The target was a DUF2063 domain-containing protein from the Phyllobacteriaceae, possibly a single domain of it, with this sequence: MTSTAAAPTHADTGGVTPSPGAAAETVAARLDQRVAALDGTPHELFARLYRCSTVHWVERLSGQPDADMVFRLIPHFFALYEERVGAVIAGRSSCPAHWKPYFDACRSPHWRHRPADAWRIVIAGVHAHTTIDLRDAIVRTAADHRLAHGRLPDLDAFETLMFGSVCDRSFAEAAVAFCDHNRQTGGPLLGSRLAAQSPNGLIAVWGGWLRAWRRSAWADARARIACAHGPT

Its binding site was mostly helical, with tryptophans and aliphatic side chains alongside several arginines. The starting design was an 82-residue minibinder: MKILSELTKEEIIDELKKADSGEGLYVAAIRAYDYTANEEIKKILDEILDKIDELTDSGDFGAVTEEELDELKKKYQKLKNL

The predicted pose of the binder on its target:
Amino acid sequence: MTSTAAAPTHADTGGVTPSPGAAAETVAARLDQRVAALDGTPHELFARLYRCSTVHWVERLSGQPDADMVFRLIPHFFALYEERVGAVIAGRSSCPAHWKPYFDACRSPHWRHRPADAWRIVIAGVHAHTTIDLRDAIVRTAADHRLAHGRLPDLDAFETLMFGSVCDRSFAEAAVAFCDHNRQTGGPLLGSRLAAQSPNGLIAVWGGWLRAWRRSAWADARARIACAHGPT
Amino acid sequence: MKILSELTKEEIIDELKKADSGEGLYVAAIRAYDYTANEEIKKILDEILDKIDELTDSGDFGAVTEEELDELKKKYQKLKNL
Repeated sequence: MTSTAAAPTHADTGGVTPSPGAAAETVAARLDQRVAALDGTPHELFARLYRCSTVHWVERLSGQPDADMVFRLIPHFFALYEERVGAVIAGRSSCPAHWKPYFDACRSPHWRHRPADAWRIVIAGVHAHTTIDLRDAIVRTAADHRLAHGRLPDLDAFETLMFGSVCDRSFAEAAVAFCDHNRQTGGPLLGSRLAAQSPNGLIAVWGGWLRAWRRSAWADARARIACAHGPT
Repeated sequence: MKILSELTKEEIIDELKKADSGEGLYVAAIRAYDYTANEEIKKILDEILDKIDELTDSGDFGAVTEEELDELKKKYQKLKNL
């Protein structure tokens, strides 16, 4: 029995704004489509990790009270990937500077058979997206909240959720799932072998770097929000 | 918008020094490779990365041993002479 998954669109809600959770789930579905469209290219590597991260993030947040701010962040975060990576792949835009190491790594002729070149693609993508893109997504999310509600969101509560154990666990689980996929499909990433032999060590190293990058993005975003909107 | 800057030689050495495992050294070397334009530094990083790939591809559940990690760290000491 085969079912066709219909991807919802924002315009199909009949003028009713989707819940933040539904909007975040739509991003996960669009990332599935992106992974499929990029199959066989070096761009699939980051897109698949990003899809894994988003799916696990949405799943873990669905049980959390007051998750709406992160659910509102997720569409902005994806829009920045589409603007800065998707549009560049399609030839509609030039490469932003913070994505340049990613695109340089994607041009390696060795990415299929040299694990280091495959990892360059993944790590450069994660770095670009979790620093400047994440910063900008946080700023956009706060601005939208102010526009809708007449005031900035509770940035302390938003921070607590963003950097709590739910998010850390989500990204750790996504890294494991991504490495398992590469192992099961014979992918080029050394992480698939390292994950099989030292999964907790790899997760700890990855998580530490990811946390530092996201913390830097948050600090910069908060400064920019304060500058644009004044002290609260 | 702040653009992420190229890592300096000193920043690269500092990150590599902090590694206490083969996994940590591998991730640090990959990041350094992506954020330097210096081709001589890239060659040293490639040597480190290729050696780790060799050690982990050679068969056994071979985590990089402490002795092998020390040998790899000697390679990045060459950066001080660049």

All structures and effects on binding described here were inferred by computation, and none was measured.

The binder met the site mainly through helix 2, helped by helix 3 and by loop residues. Each variant was made from the parent, meaning the best design up to that point, and compared with it. Replacements were carried forward only when a variant became the parent.

The first replacement, S58D, changed a loop serine that had no lasting contact with the target. Predicted binding stayed about the same. The aspartate formed a salt bridge with target R193, but an exposed ion pair competes with water and may have been worth little.

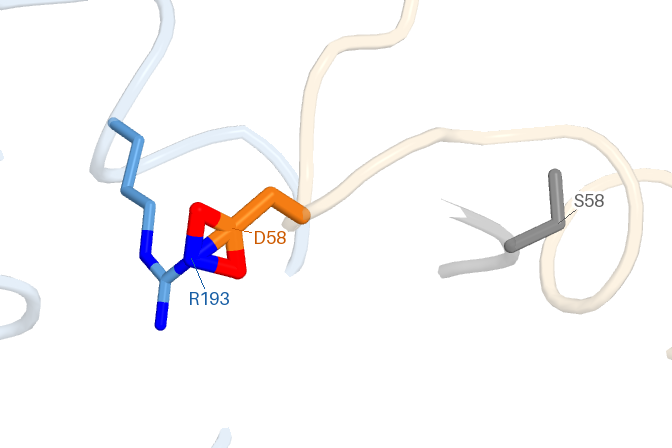
S58D beside target R193, with the old side chain in gray, the new one in orange and target residues in blue. Here and below, any dashes link polar atoms that lie close in one sampled model; the text counts only contacts that most of the models share.

Y35L replaced a helix 2 tyrosine that lay against target P101 and H127 and hydrogen-bonded to the histidine, while D46T replaced a helix 3 aspartate paired with target R114. Together they were predicted to weaken binding greatly. No reliable complex emerged. Leucine lacks the hydroxyl and threonine the charge, so either loss could have mattered.

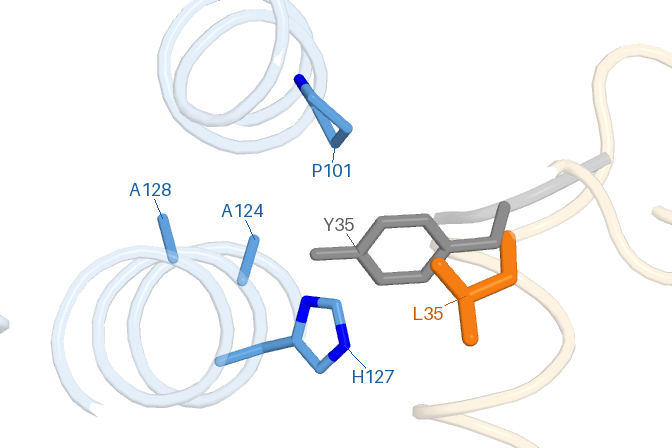
Y35L with target P101, A124, H127 and A128.

L4Q changed a loop leucine resting on target I132, and D53Y a helix 3 aspartate touching target P115. This variant was a far poorer predicted binder and could not be placed with confidence. Lost hydrophobic contact and crowding by the tyrosine were both plausible causes.

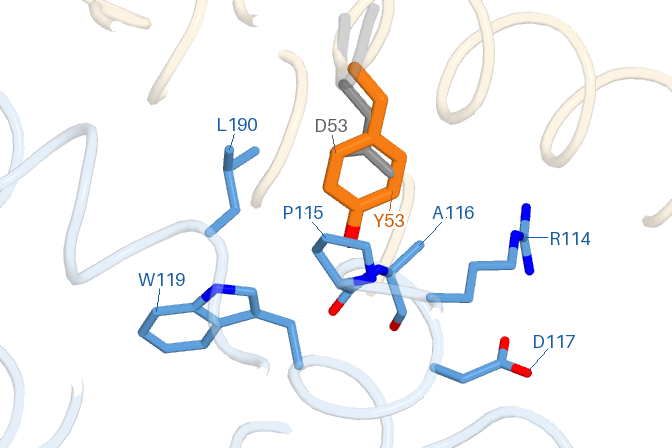
D53Y near target R114, P115 and A116.

M1R replaced the terminal methionine, which also touched target I132, and D50Q replaced a helix 3 aspartate salt-bridged to target R114. The pair was predicted to diminish binding. The binder's position was uncertain, though adding a positive charge and removing a negative one may have suited this arginine-rich site poorly.

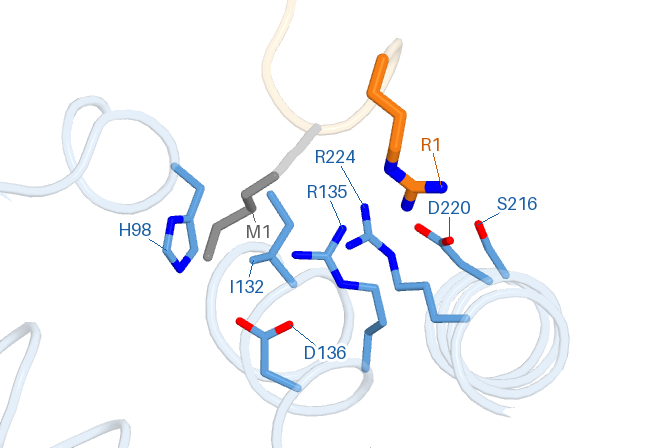
M1R with target H98, I132, R135 and D136.

In helix 2, Y26 hydrogen-bonded to the backbone of target A116 and touched target A116, W119 and L190. Its replacement, Y26L, came with F61Y, at a loop phenylalanine lying against target Q197. The variant was predicted to bind much more weakly and gave no dependable pose. Losing the ring and hydroxyl at position 26 was the likelier cause, although the replacements were not separated.

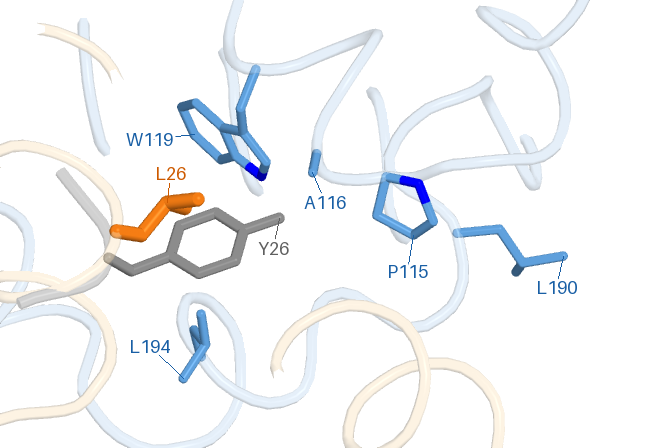
Y26L among target A116, W119 and L190.

A28M enlarged a helix 2 alanine that only grazed target W209, while D46V removed the helix 3 carboxylate paired with target R114. A large loss of binding was predicted, with no well-defined complex. The missing salt bridge may have been responsible, or the methionine may have lacked room.

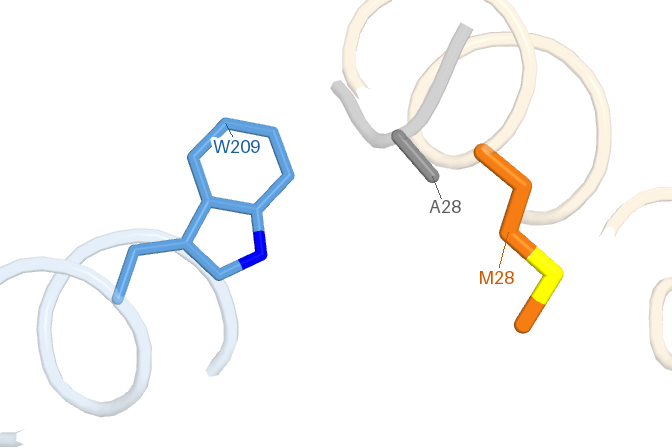
A28M beside target W209.

D34N, made alone, changed a helix 2 aspartate that formed a salt bridge with target R120. It was predicted to strengthen binding greatly, and the variant became the parent. The asparagine lay against R120 and hydrogen-bonded to both its side chain and its backbone. An amide can donate as well as accept hydrogen bonds and is less costly to bury than a carboxylate, which probably outweighed the lost ion pair.

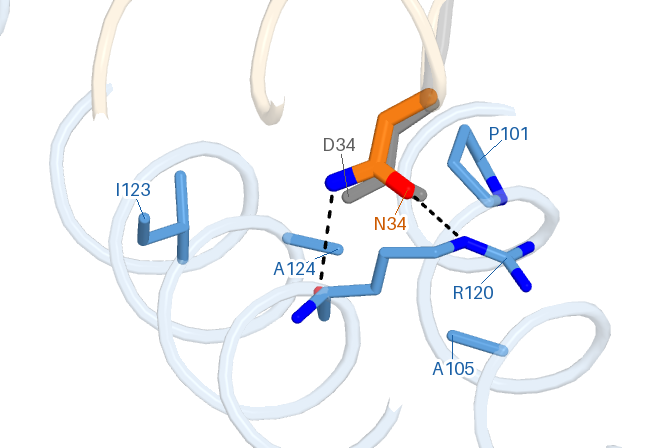
D34N with target P101, R120, I123 and A124.

I3E changed a loop isoleucine nestled among target H98, H127, T131 and I132. It came with F61Y, at a loop position that had no persistent contact in this parent. The result was a better predicted binder, and both replacements were carried forward. E3 held no steady contact, whereas Y61 met target Q197. Elsewhere, binder V27 reached target I123 and binder S58 hydrogen-bonded to target R193. A small adjustment of the interface may have helped, but neither replacement could be credited alone.

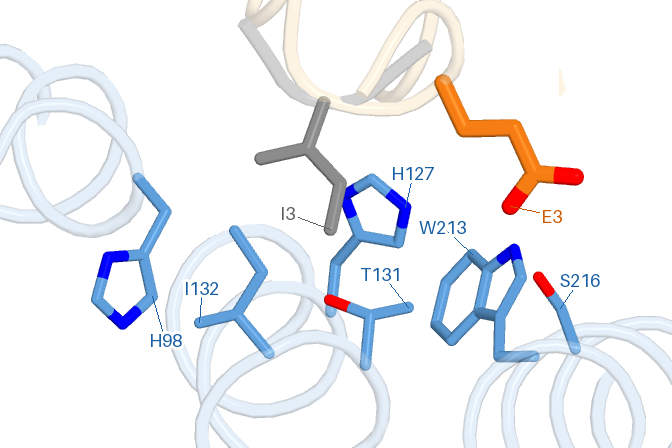
I3E among target H98, H127, T131 and I132.

D50A removed a helix 3 carboxylate paired with target R114, and D60N neutralized a loop aspartate that brushed target A196, Q197 and S198. This combination was predicted to diminish binding sharply. A50 lost touch with the target, and N60 only skimmed Q197. Target R193 also exchanged its contact with binder S58 for a salt bridge with binder D57. The broken pairing with R114 seemed the likeliest cost.

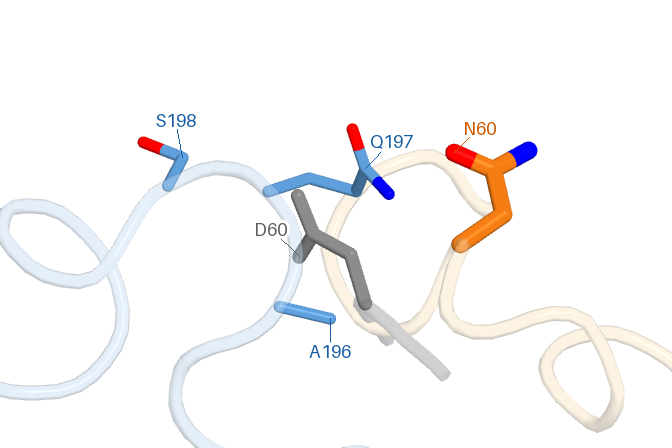
D60N beside target A196, Q197 and S198.

E15Y changed a helix 1 glutamate touching target W209, and Y33R a helix 2 tyrosine lying against target R120. Much weaker binding was predicted. The binder adopted a different pose, in which Y15 had no stable partner and R33 formed salt bridges with target E59 and E173, close to the like charge of target R60. Repulsion from R120 may have disfavored the original arrangement.

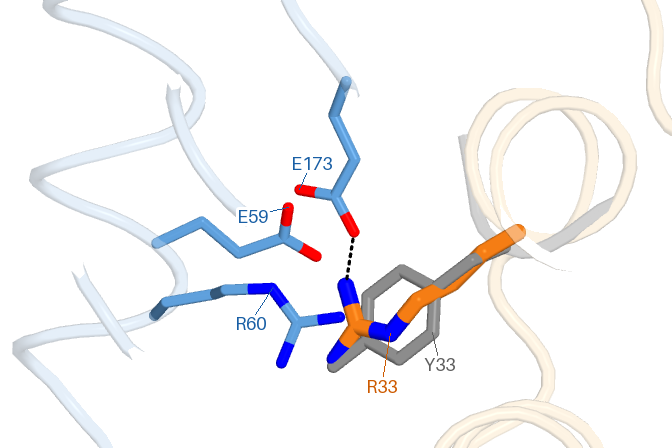
Y33R with target E59, R60 and E173.

Two helix 2 replacements followed. Y26H changed the tyrosine bonded to the backbone of target A116, and I30Y changed an isoleucine surrounded by target A116, W119, R120 and I123. They were predicted to weaken binding severely, and no trustworthy pose was found. Histidine may have been too short to keep the hydrogen bond, and tyrosine too large for the isoleucine's niche.

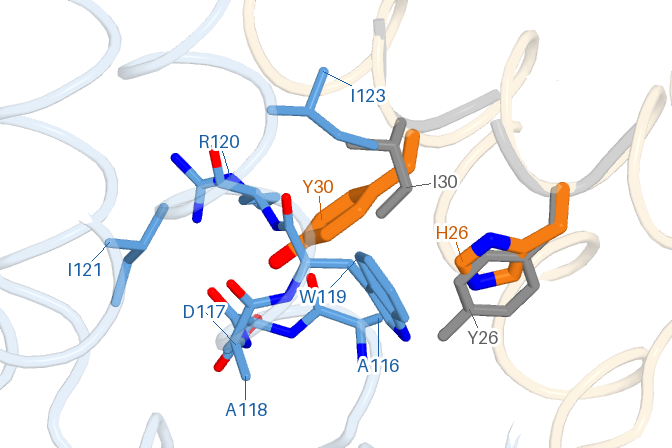
I30Y and Y26H with target A116, W119, R120 and I123.

R31V shortened a helix 2 arginine that leaned on target W209, while D57P changed a loop aspartate in only glancing contact with target R193. The variant was predicted to bind more tightly and became the parent. V31 kept the tryptophan contact, and P57 made no lasting contact. Binder M1 and V27 drew away from target I132 and I123, respectively, and binder S58 lost its hydrogen bond to R193, so contacts did not explain the gain. Valine may have suited the hydrophobic surface, or proline may have stiffened the loop.

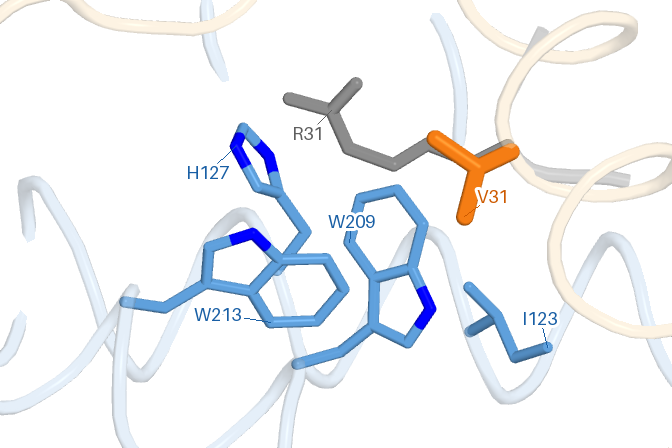
R31V near target I123, H127, W209 and W213.

Y35I replaced the helix 2 tyrosine held against target P101 and H127, and D60Q changed a loop aspartate that by then had no regular partner. This was a much poorer predicted binder. I35 made no steady contact, and binder I30 and N34 lost some packing. A backbone hydrogen bond from Q60 to target Q197 and contact between binder V31 and target W213 did not compensate. As with Y35L, an aliphatic side chain seemed unable to stand in for the tyrosine.

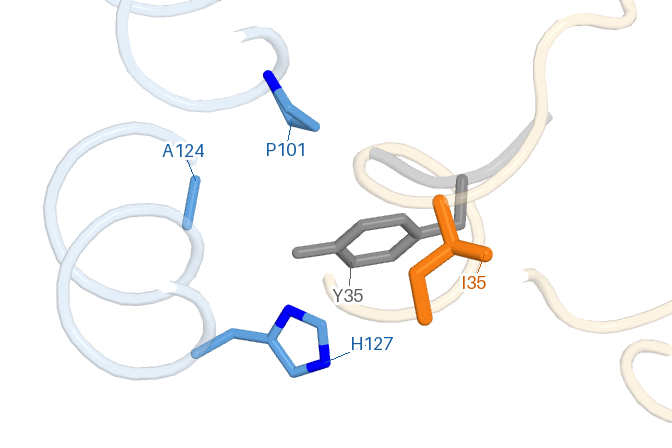
Y35I with target P101, A124 and H127.

N34S shortened the helix 2 asparagine that hydrogen-bonded to target R120. The replacement was predicted to weaken binding. Serine only brushed target P101 and R120, suggesting that a neutral polar group also needed sufficient reach here.

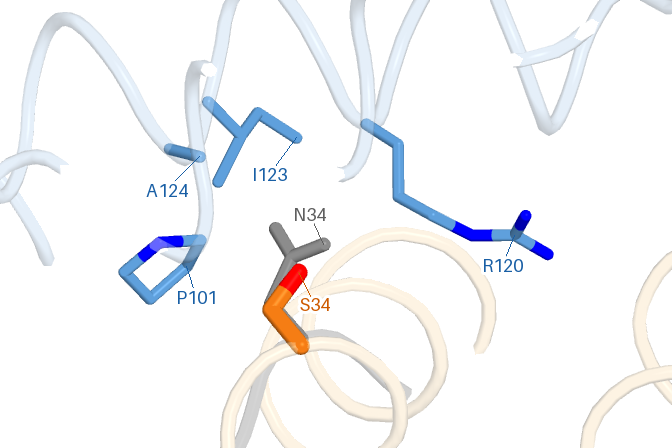
N34S with target P101, R120, I123 and A124.

E23Y replaced a helix 2 glutamate touching target G201 and L202. Binding was predicted to remain essentially unchanged. The tyrosine kept those neighbors and added target W119, Q197 and V205, while binder M1 reached target A217. The contacts did not explain why this broader footprint brought no benefit.

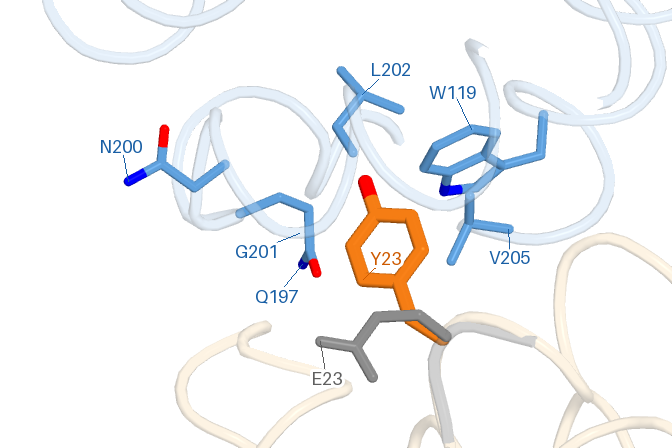
E23Y among target W119, Q197, G201, L202 and V205.

N34D put aspartate back in place of the helix 2 asparagine bonded to the side chain and backbone of target R120. Predicted binding diminished greatly. The salt bridge returned, but the backbone hydrogen bond disappeared. Mirroring D34N in a different parent, this supported the inference that the position needed a hydrogen-bond donor more than a charge.

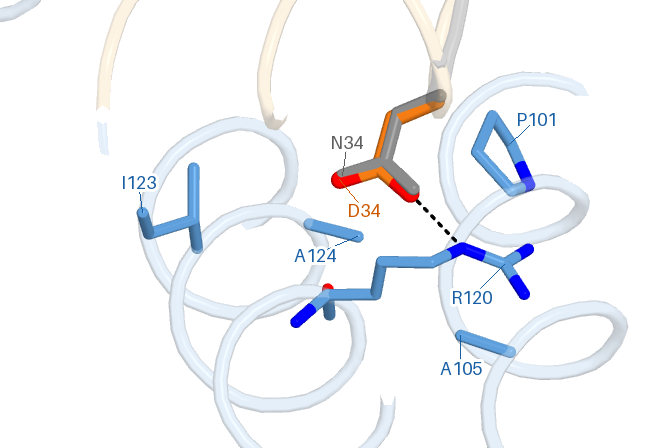
N34D with target P101, R120, I123 and A124.

V27D changed a helix 2 valine seated on target V205 and W209, and D50E lengthened a helix 3 aspartate paired with target R114. The variant was predicted to bind far more weakly, and its placement was unresolved. Forcing a carboxylate against a hydrophobic patch was the more probable cause, though the longer glutamate could also have disturbed the salt bridge.

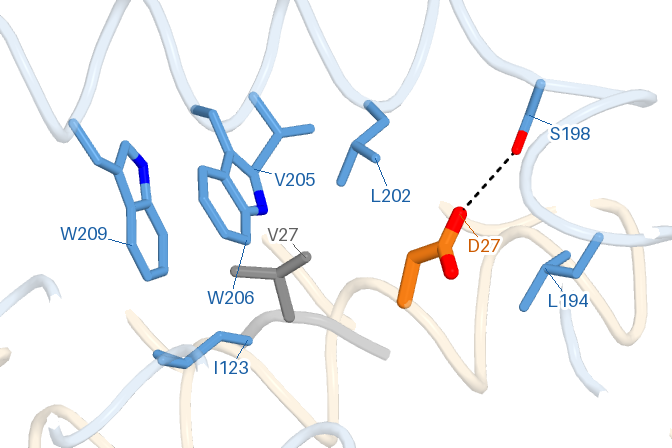
V27D near target L202, V205 and W209.

V31A trimmed the helix 2 valine resting on target W209. This made a poorer predicted binder. Alanine still touched the tryptophan, but binder N34 lost its packing against target R120. The larger valine probably covered the ring better and helped seat the helix.

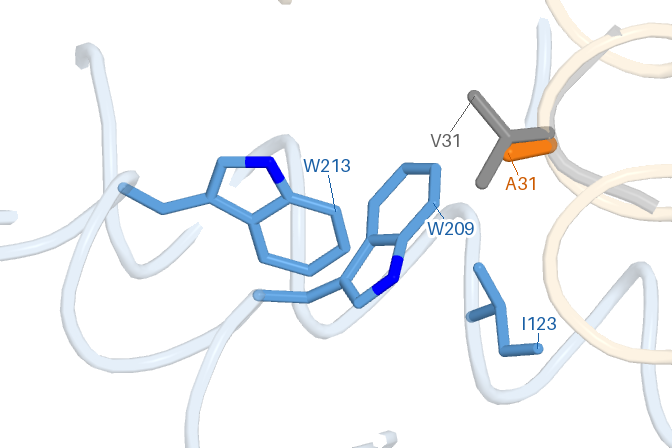
V31A with target I123, W209 and W213.

The best design overall carried I3E, R31V, D34N, D57P and F61Y, and was predicted to bind far more tightly than the start, with a confidently modelled interface. Its sequence was: MKELSELTKEEIIDELKKADSGEGLYVAAIVAYNYTANEEIKKILDEILDKIDELTPSGDYGAVTEEELDELKKKYQKLKNL

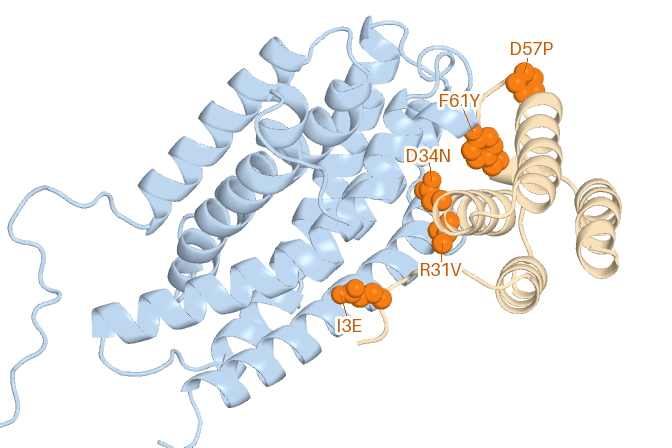
The final complex, with the target in pale blue, the binder in pale orange and side chains differing from the start as orange spheres.

The predictions favored an interface carried by binder helix 2. The clearest preferences, each isolated by single replacements, were asparagine over aspartate or serine at position 34, facing target R120, and valine over alanine at position 31, facing target W209. Paired replacements gave less direct support for compact hydrophobic residues at binder positions 27 and 30, hydrogen-bonding tyrosines at 26 and 35, and tyrosine at 33. They also pointed to keeping the helix 3 aspartates at 46 and 50 opposite target R114.

The predictions argued against charge at binder position 27, extra bulk at 30, aliphatic substitutes for the hydrogen-bonding tyrosines, and loss of the acids facing R114. Binder positions 23 and 58 tolerated the replacements tried, but their added contacts brought no predicted gain. What this target appeared to favor was a side chain whose size and hydrogen bonding matched its surroundings, even where that meant a neutral amide beside an arginine.